Changing a minibinder against Mesorhizobium DnaA

The target is the chromosomal replication initiator protein DnaA from Mesorhizobium sp., possibly a single domain of it.

Target sequence: MREPWFHILDVTEARGRSIADIASEVALECGVDLCVMRSPLMLDHIVAARDKALARIRQERPDLSSRYVADYFHRDSSTIRHSWRRNGIYRRAA

Starting minibinder: SSEEFKAIREDYLSIVTSMKKNGSSREPMLAQIKDFMGEVKDEKKKLSKKDLEEAKELIKELFSIMLQ

Modelled complex:
């Protein structure tokens, strides 16, 4: 991947964007309303958009725990961690 | 599975080690450690006794790295 997590220092020391800002950006990119992204809907394209937002949040805000992020998306923290593992780890490992 | 959990352990060790090496503050490293503890909790009933012991040892190692 082109965005190595070694740049985490820049995010944590200088200016981390809010979860809302990151999620809004991804929602726009995916053509999904932010409120739908935060909803319990599990349609494939909505899940894909939500997973993309979760991955970007982990990259930009490594200081935020899964519990904190899960609260924003109204989900269990285990769901957040599973998304990160599946999408972030597998893409980097391939 | 055991292979999947091994990859999870390796990822968290790599992330925290890299954070420390790059001069990260403790807050991001602590967040990663808390998340790994959540992974152990999620997989607890699937983990062998050996895997569980390795996870506990890794948690100790991660805290040690953070506090160096």
């Amino acid at each position: 991947m082109r965005e190595p997590w070694f740049h985490i220092l820049d995010v944590t020391e200088a200016r981390g964007r809010s979860i809302a800002d990151i999620a809004s950006e991804v929602a726009l990119e995916c053509g999904v309303d932010l409120c739908v992204m935060r909803s319990p809907l599990m349609l494939d394209h909505i899940v894909a958009a939500r997973d993309k937002a979760l991955a970007r949040i982990r990259q930009e805000r490594p200081d935020l725990s899964s519990r904190y992020v899960a609260d924003y998306f109204h989900r269990d923290s285990s769901t957040i961690r599973h998304s990160w593992r599946r999408n972030g780890i597998y893409r980097r490992a391939a | 599975s055991s292979e999947e959990f091994k990859a999870i352990r390796e990822d968290y060790l790599s992330i925290v080690t890299s954070m420390k090496k790059n001069g990260s503050s403790r807050e991001p490293m602590l967040a990663q450690i808390k998340d790994f503890m959540g992974e152990v909790k999620d997989e607890k009933k699937k983990l062998s006794k050996k895997d569980l012991e390795e996870a506990k040892e890794l948690i100790k190692e991660l805290f040690s790295i953070m506090l160096q």

All structures and effects on binding here come from computation, not from experiment.

1. Q: With the starting design as our reference, is p.Gln32Asn a gain, a loss or neutral for binding? A: A predicted loss. In the binder's second helix, Gln32 hydrogen-bonds to target Arg58 and the backbone of Pro62. The mutant cannot be placed reliably on the target. Asparagine keeps the amide but is one carbon shorter, so it may fall short of these partners.

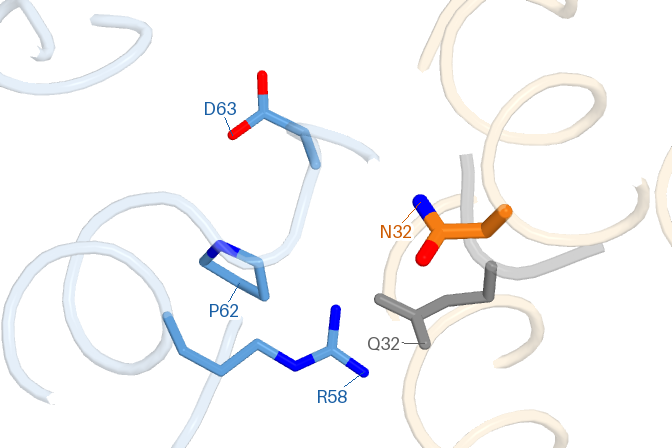
The p.Gln32Asn change beside target Arg58, Pro62 and Asp63, with the old side chain gray, the new one orange and target residues blue. These views use one predicted model apiece and draw its polar contacts as dashes; the text follows the consensus of the predictions, so the two can differ.

2. Q: Frankly, is p.Ser24Tyr good or bad news? A: Very good news: predicted binding rises sharply. Ser24, in a binder loop, only grazes target Leu9. Tyrosine lies against target Arg15 and Asp63 and hydrogen-bonds to the latter. Its long ring and polar tip seem to span a gap that serine cannot. This mutant becomes the reference.

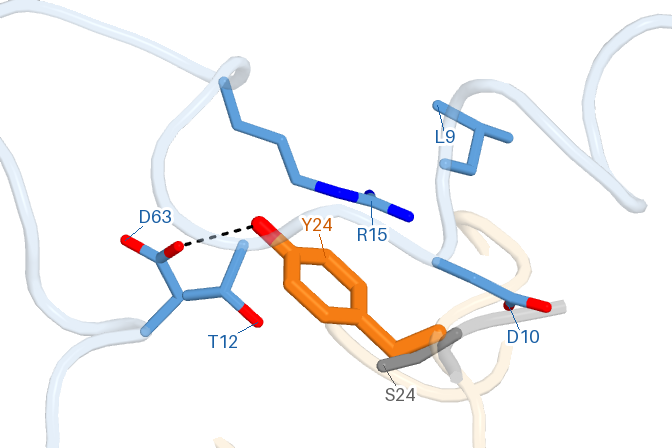
The p.Ser24Tyr change with target Leu9, Arg15 and Asp63.

3. Q: Suppose we introduce p.Tyr24Trp. What happens to binding? A: It is predicted to decrease greatly. Where the binder's tyrosine meets target Arg15 and Asp63, tryptophan leaves no dependable model of the complex. It is bulkier and lacks the hydroxyl, so being aromatic is apparently not enough.

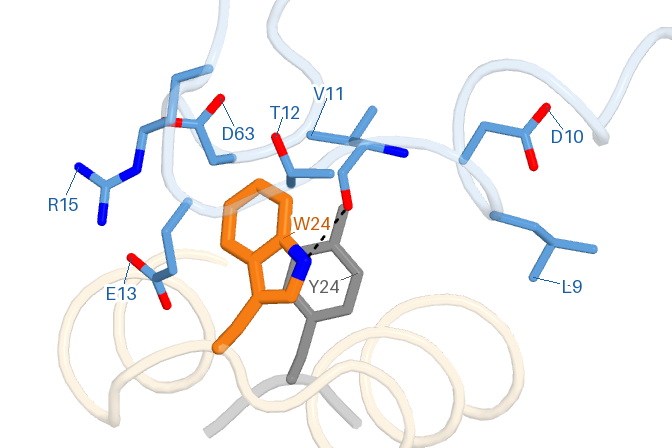
The p.Tyr24Trp change with target Val11, Glu13, Arg15 and Asp63.

4. Q: If the reference acquires p.Glu10Ile, which way does binding move? A: Probably nowhere; the prediction stays about flat. Neither side chain at this site in the binder's first helix makes a lasting contact with the target, which may be why trading charge for hydrophobicity matters so little. Glu10 stays.

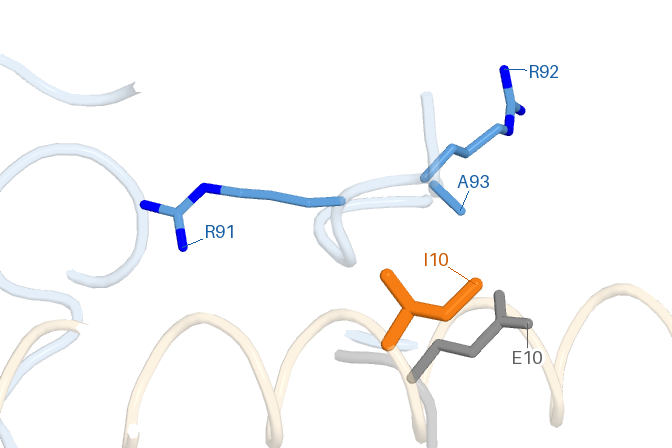
The p.Glu10Ile change with target Arg91, Arg92 and Ala93.

5. Q: Is p.Ile8Tyr expected to increase affinity? A: No; a large decrease is expected. Ile8, in the binder's first helix, rests against target Arg85 and Tyr90. With tyrosine, the binder's placement becomes uncertain. A long, flat ring may fit poorly where a compact, branched side chain sits.

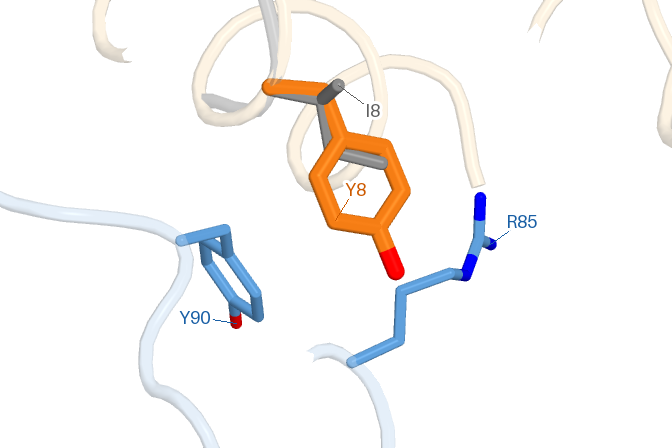
The p.Ile8Tyr mutant laid onto the earlier design's pose, with target Arg85 and Tyr90.

6. Q: Gain, loss or neutral: how do we label p.Asp11Phe? A: A large predicted gain. Asp11, in the binder's first helix, forms a salt bridge with target Arg58 and touches Tyr90. Phenylalanine gives up the bridge and nestles among target Trp5, Phe6, Arg58, Pro62 and Tyr90. The binder repositions: its Tyr12 hydrogen-bonds to target Arg58, its Ser14 bonds to the backbone of target Phe6, and its Ile15 meets target Leu9, while its Met19 leaves target Asp63. Covering this largely aromatic patch seems worth more than the charge pair. This mutant is now the reference.

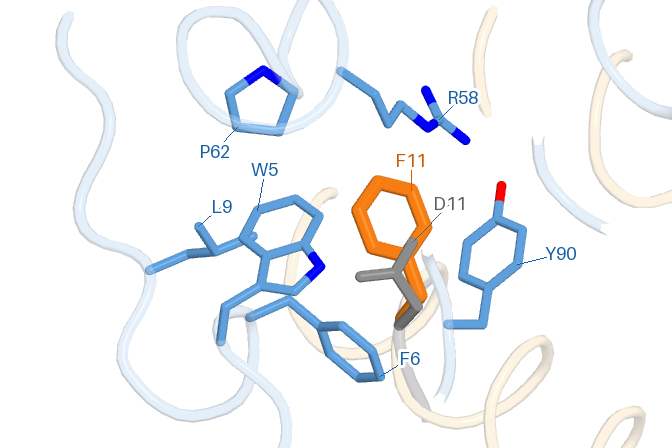
The p.Asp11Phe change, with the old binder laid onto the new pose, among target Trp5, Phe6, Arg58, Pro62 and Tyr90.

7. Q: Honestly, what kind of news is p.Ile15Ala? A: Bad news: predicted binding suffers badly. Ile15, in the binder's first helix, sits against target Leu9, Val11, Pro62 and Asp63. Alanine touches only target Trp5 as the binder moves. Binder Tyr12 picks up target Tyr90, but binder Phe11 loses target Phe6 and Arg58. A methyl group is probably too small to fill this mostly hydrophobic space.

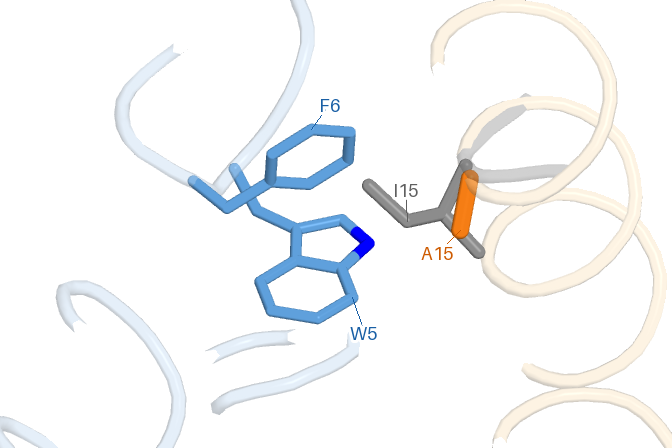
The p.Ile15Ala change, with the old binder laid onto the new pose, beside target Trp5 and Phe6.

8. Q: Say we make p.Ile8Met. What becomes of binding? A: It decreases steeply in the prediction. Methionine touches target Arg85 and Tyr90 just as isoleucine does. Elsewhere, binder Glu4 gains target Arg91 and binder Ile15 loses target Val11. These contacts hardly explain so large a drop, though isoleucine's stiffer, branched shape may matter.

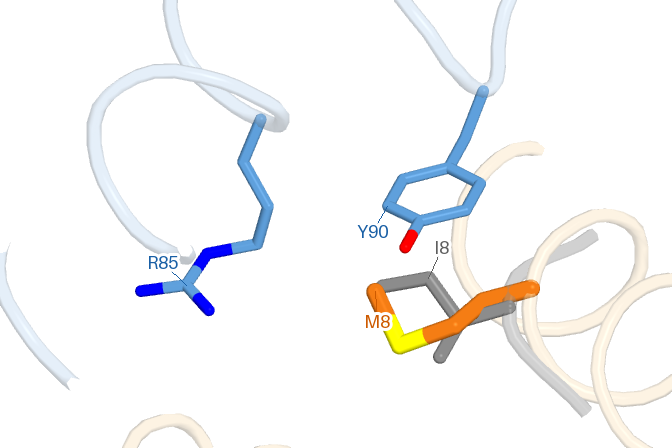
The p.Ile8Met change with target Arg85 and Tyr90.

9. Q: Imagine p.Ile8Tyr again, now with Phe11 in the reference. Where does binding go? A: Far downward, most likely. This time tyrosine is modelled against isoleucine's partners, target Arg85 and Tyr90. Further along the helix, however, binder Ser14 and Ser18 lose their hydrogen bonds to the target backbone at Phe6, Leu9 and Val11. The larger ring may disturb how the helix sits.

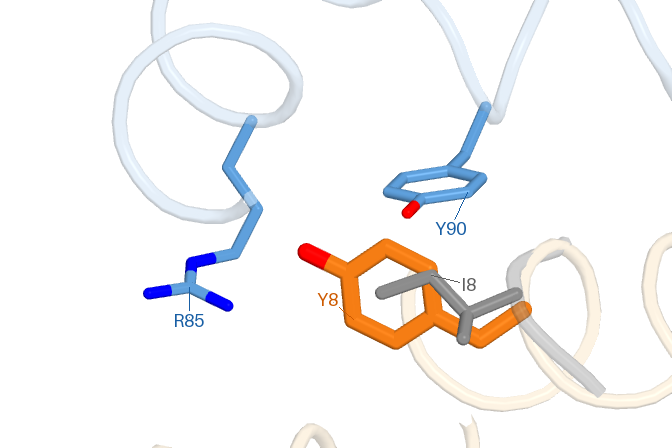
The p.Ile8Tyr change with target Arg85 and Tyr90.

10. Q: Should we expect p.Tyr12Phe to raise affinity? A: No; a decrease is expected. Tyr12, in the binder's first helix, hydrogen-bonds to target Arg58. Without the hydroxyl, the ring merely brushes target Arg58 and Tyr90. The binder shifts, its Phe11 loses target Trp5 and Phe6, and its Ser14 loses the bond to Phe6. The hydroxyl appears to help hold the helix in place.

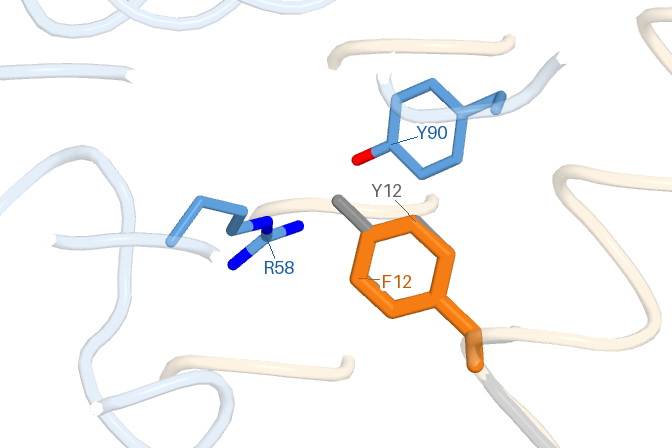
The p.Tyr12Phe change, with the old binder laid onto the new pose, beside target Arg58 and Tyr90.

11. Q: Which label fits p.Glu10Tyr: gain, loss or neutral? A: Loss, by prediction. In the present reference, binder Glu10 hydrogen-bonds to target His7, whereas tyrosine only skims target Met1. Binder Ile15 and Asn22 also lose target Val11, and binder Tyr24 loses a bond to the backbone of target Thr12. A position that tolerated isoleucine when it had no partner may matter more now that it has one.

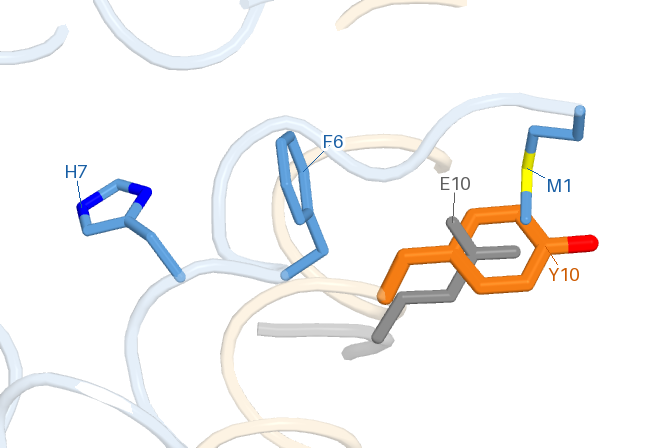
The p.Glu10Tyr change with target Met1, Phe6 and His7.

12. Q: In plain terms, is p.Glu39Asp good or bad news? A: Good news: predicted binding rises. Glu39, in the binder's second helix, leans on target Arg81 and forms a salt bridge with Arg85. Aspartate bridges to both arginines. Binder Asp35 also gains contact with target Arg81, although binder Tyr24 loses its bond to the backbone of target Thr12. The shorter side chain seems to place the same charge better. We carry this mutant forward as the reference.

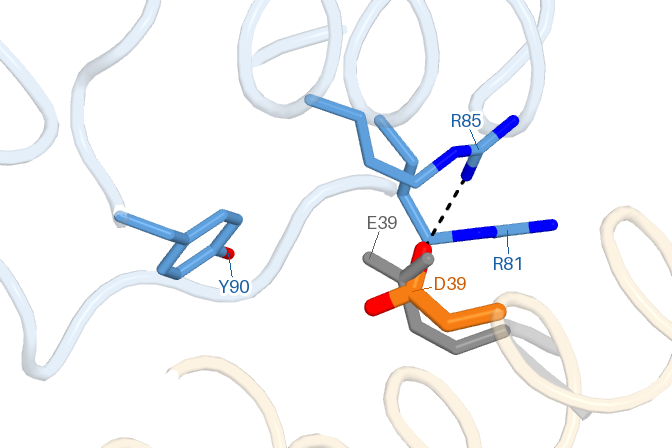
The p.Glu39Asp change with target Arg81, Arg85 and Tyr90.

13. Q: Suppose we bring in p.Tyr12Lys. What happens to binding? A: A large decrease is predicted. The reference's tyrosine hydrogen-bonds to target Arg58, while the mutant yields no trustworthy bound arrangement. Lysine, like phenylalanine, lacks the hydroxyl, and its positive charge would probably also repel the arginine.

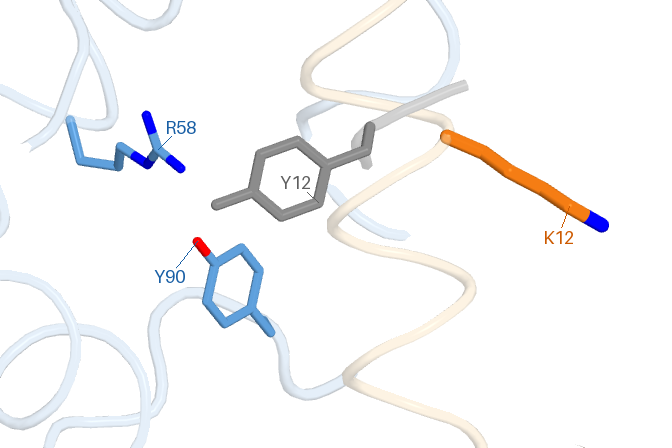
The p.Tyr12Lys mutant laid onto the earlier design's pose, with target Arg58 and Tyr90.

14. Q: Were the reference to acquire p.Asp35Thr, which way would binding move? A: Sharply downward, the model suggests. Asp35, in the binder's second helix, touches target Ser65, hydrogen-bonds to both the side chain and backbone of Ser66, and forms a salt bridge with Arg81. Threonine keeps only the backbone bond and an uncharged contact with Arg81. The binder moves, and its first helix loses contacts with target Phe6, His7 and Tyr90. A hydroxyl apparently cannot do all the carboxylate's jobs.

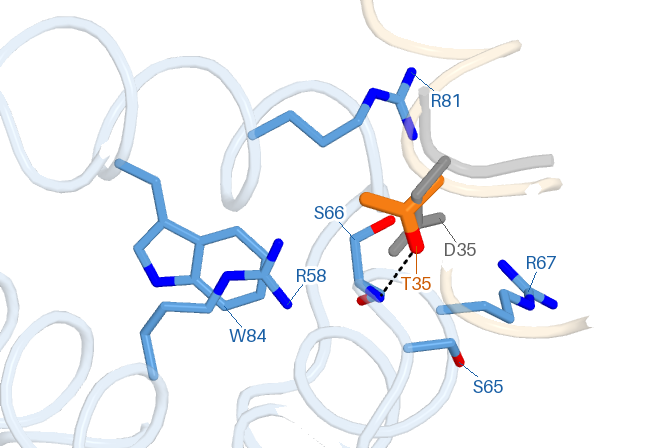
The p.Asp35Thr change with target Ser65, Ser66 and Arg81.

15. Q: Is an increase in affinity expected from p.Asp42Asn? A: No; expect a large decrease. Asp42, in the binder's second helix, forms salt bridges with target Arg81 and Arg85. Asparagine offers only a hydrogen bond to Arg81, and the binder's first helix loses contacts with target Phe6, Leu9 and Arg92. Since the two side chains are nearly the same shape, the missing charge is the likely cause.

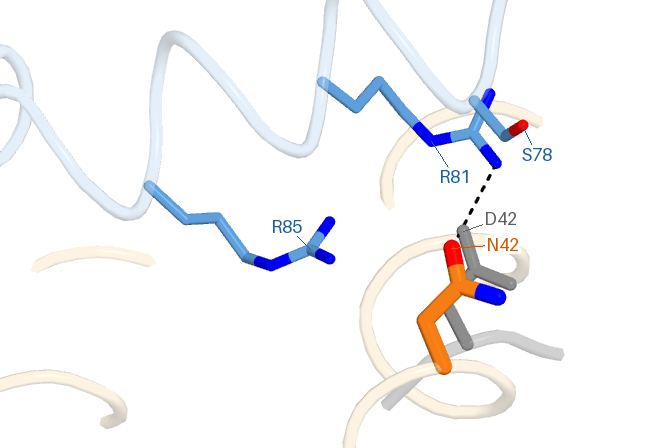
The p.Asp42Asn change with target Ser78, Arg81 and Arg85.

16. Q: Do we call p.Met19Arg a gain, a loss or neutral? A: A large computed loss. In this reference, Met19 of the binder's first helix touches target Asp63. Arginine keeps that contact and adds a hydrogen bond to Asp63's backbone, but no salt bridge. The binder is displaced, with its Glu10 losing target His7 and its Phe11 and Ser14 losing target Phe6. Accommodating arginine seems to cost more than the new bond returns.

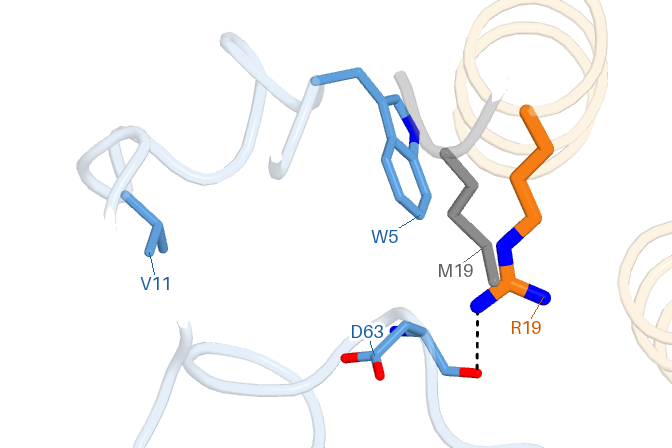
The p.Met19Arg change with target Trp5, Val11 and Asp63.

17. Q: Candidly, what news does p.Phe11Tyr bring? A: Bad news: predicted binding suffers. Tyrosine keeps phenylalanine's contacts with target Trp5, Arg58 and Tyr90 and adds a hydrogen bond to Arg58, but loses Phe6 and Pro62. Binder Tyr12 gains a bond to target Tyr90, while binder Glu10 and Ser14 lose theirs to target His7 and Phe6. As with aspartate, a polar link to Arg58 seems a poor substitute for nonpolar packing here.

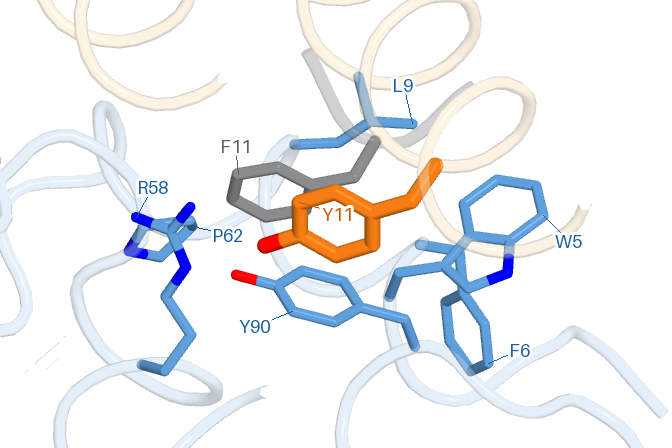
The p.Phe11Tyr change with target Trp5, Phe6, Arg58, Pro62 and Tyr90.

18. Q: Say we introduce p.Ile15Pro. What does binding do? A: It is predicted to decrease greatly. Proline keeps none of isoleucine's contacts with target Leu9, Val11, Pro62 and Asp63. The binder settles differently, its Glu10 losing target His7 and Arg92 and its Phe11 losing target Trp5. Like alanine, proline probably leaves the space underfilled, and it may also bend the helix.

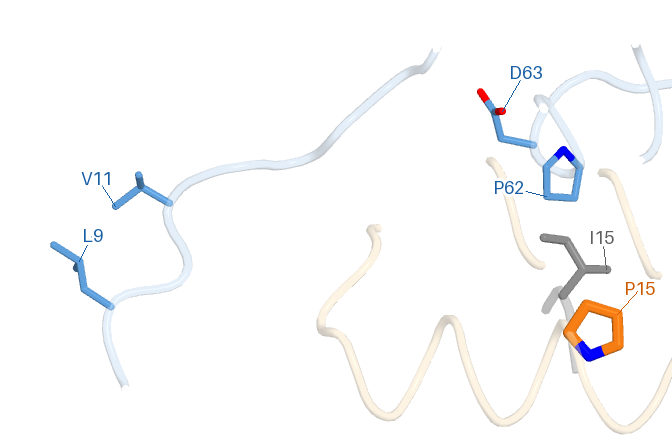
The p.Ile15Pro change with target Leu9, Val11, Pro62 and Asp63.

The best design overall is mutant 12, carrying p.Asp11Phe + p.Ser24Tyr + p.Glu39Asp. It is predicted to bind far better than the starting design, and its interface is modelled with confidence.

Final minibinder: SSEEFKAIREFYLSIVTSMKKNGYSREPMLAQIKDFMGDVKDEKKKLSKKDLEEAKELIKELFSIMLQ

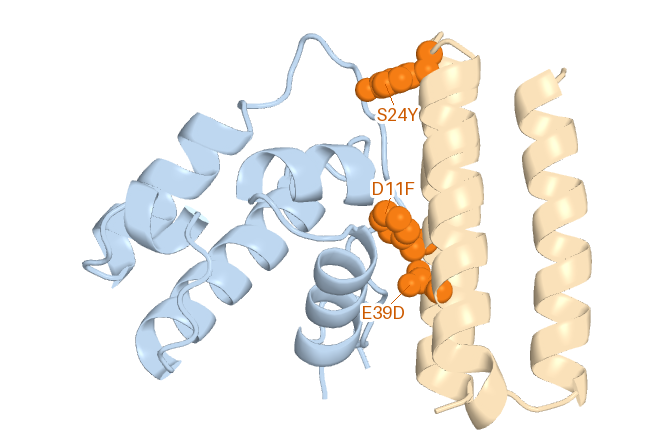
The whole final complex, with the target pale blue, the binder pale orange and the side chains that differ from the start as orange spheres.

What does this target want from a binder? On the binder's first helix, the predictions favor well-fitted nonpolar side chains: Phe11 among target Trp5, Phe6, Arg58, Pro62 and Tyr90, Ile15 against target Leu9, Val11, Pro62 and Asp63, and Ile8 against target Arg85 and Tyr90. They also favor tyrosine at binder positions 12 and 24, hydrogen-bonding to target Arg58 and Asp63 respectively, and Glu10 beside target His7 and Arg92. On the second helix, they favor glutamine's reach to the target backbone at position 32, and aspartates at 35, 39 and 42 facing the region of target Arg81 and Arg85.

The predictions argue against removing the charge at binder position 35 or 42, shortening 32, putting small residues at 15, or placing a positive charge at 12 or 19. They also disfavor polar groups at 11, tyrosine or methionine at 8, tyrosine at 10 and tryptophan at 24. A new hydrogen bond is no guarantee of better predicted binding when it comes at the expense of the surrounding fit.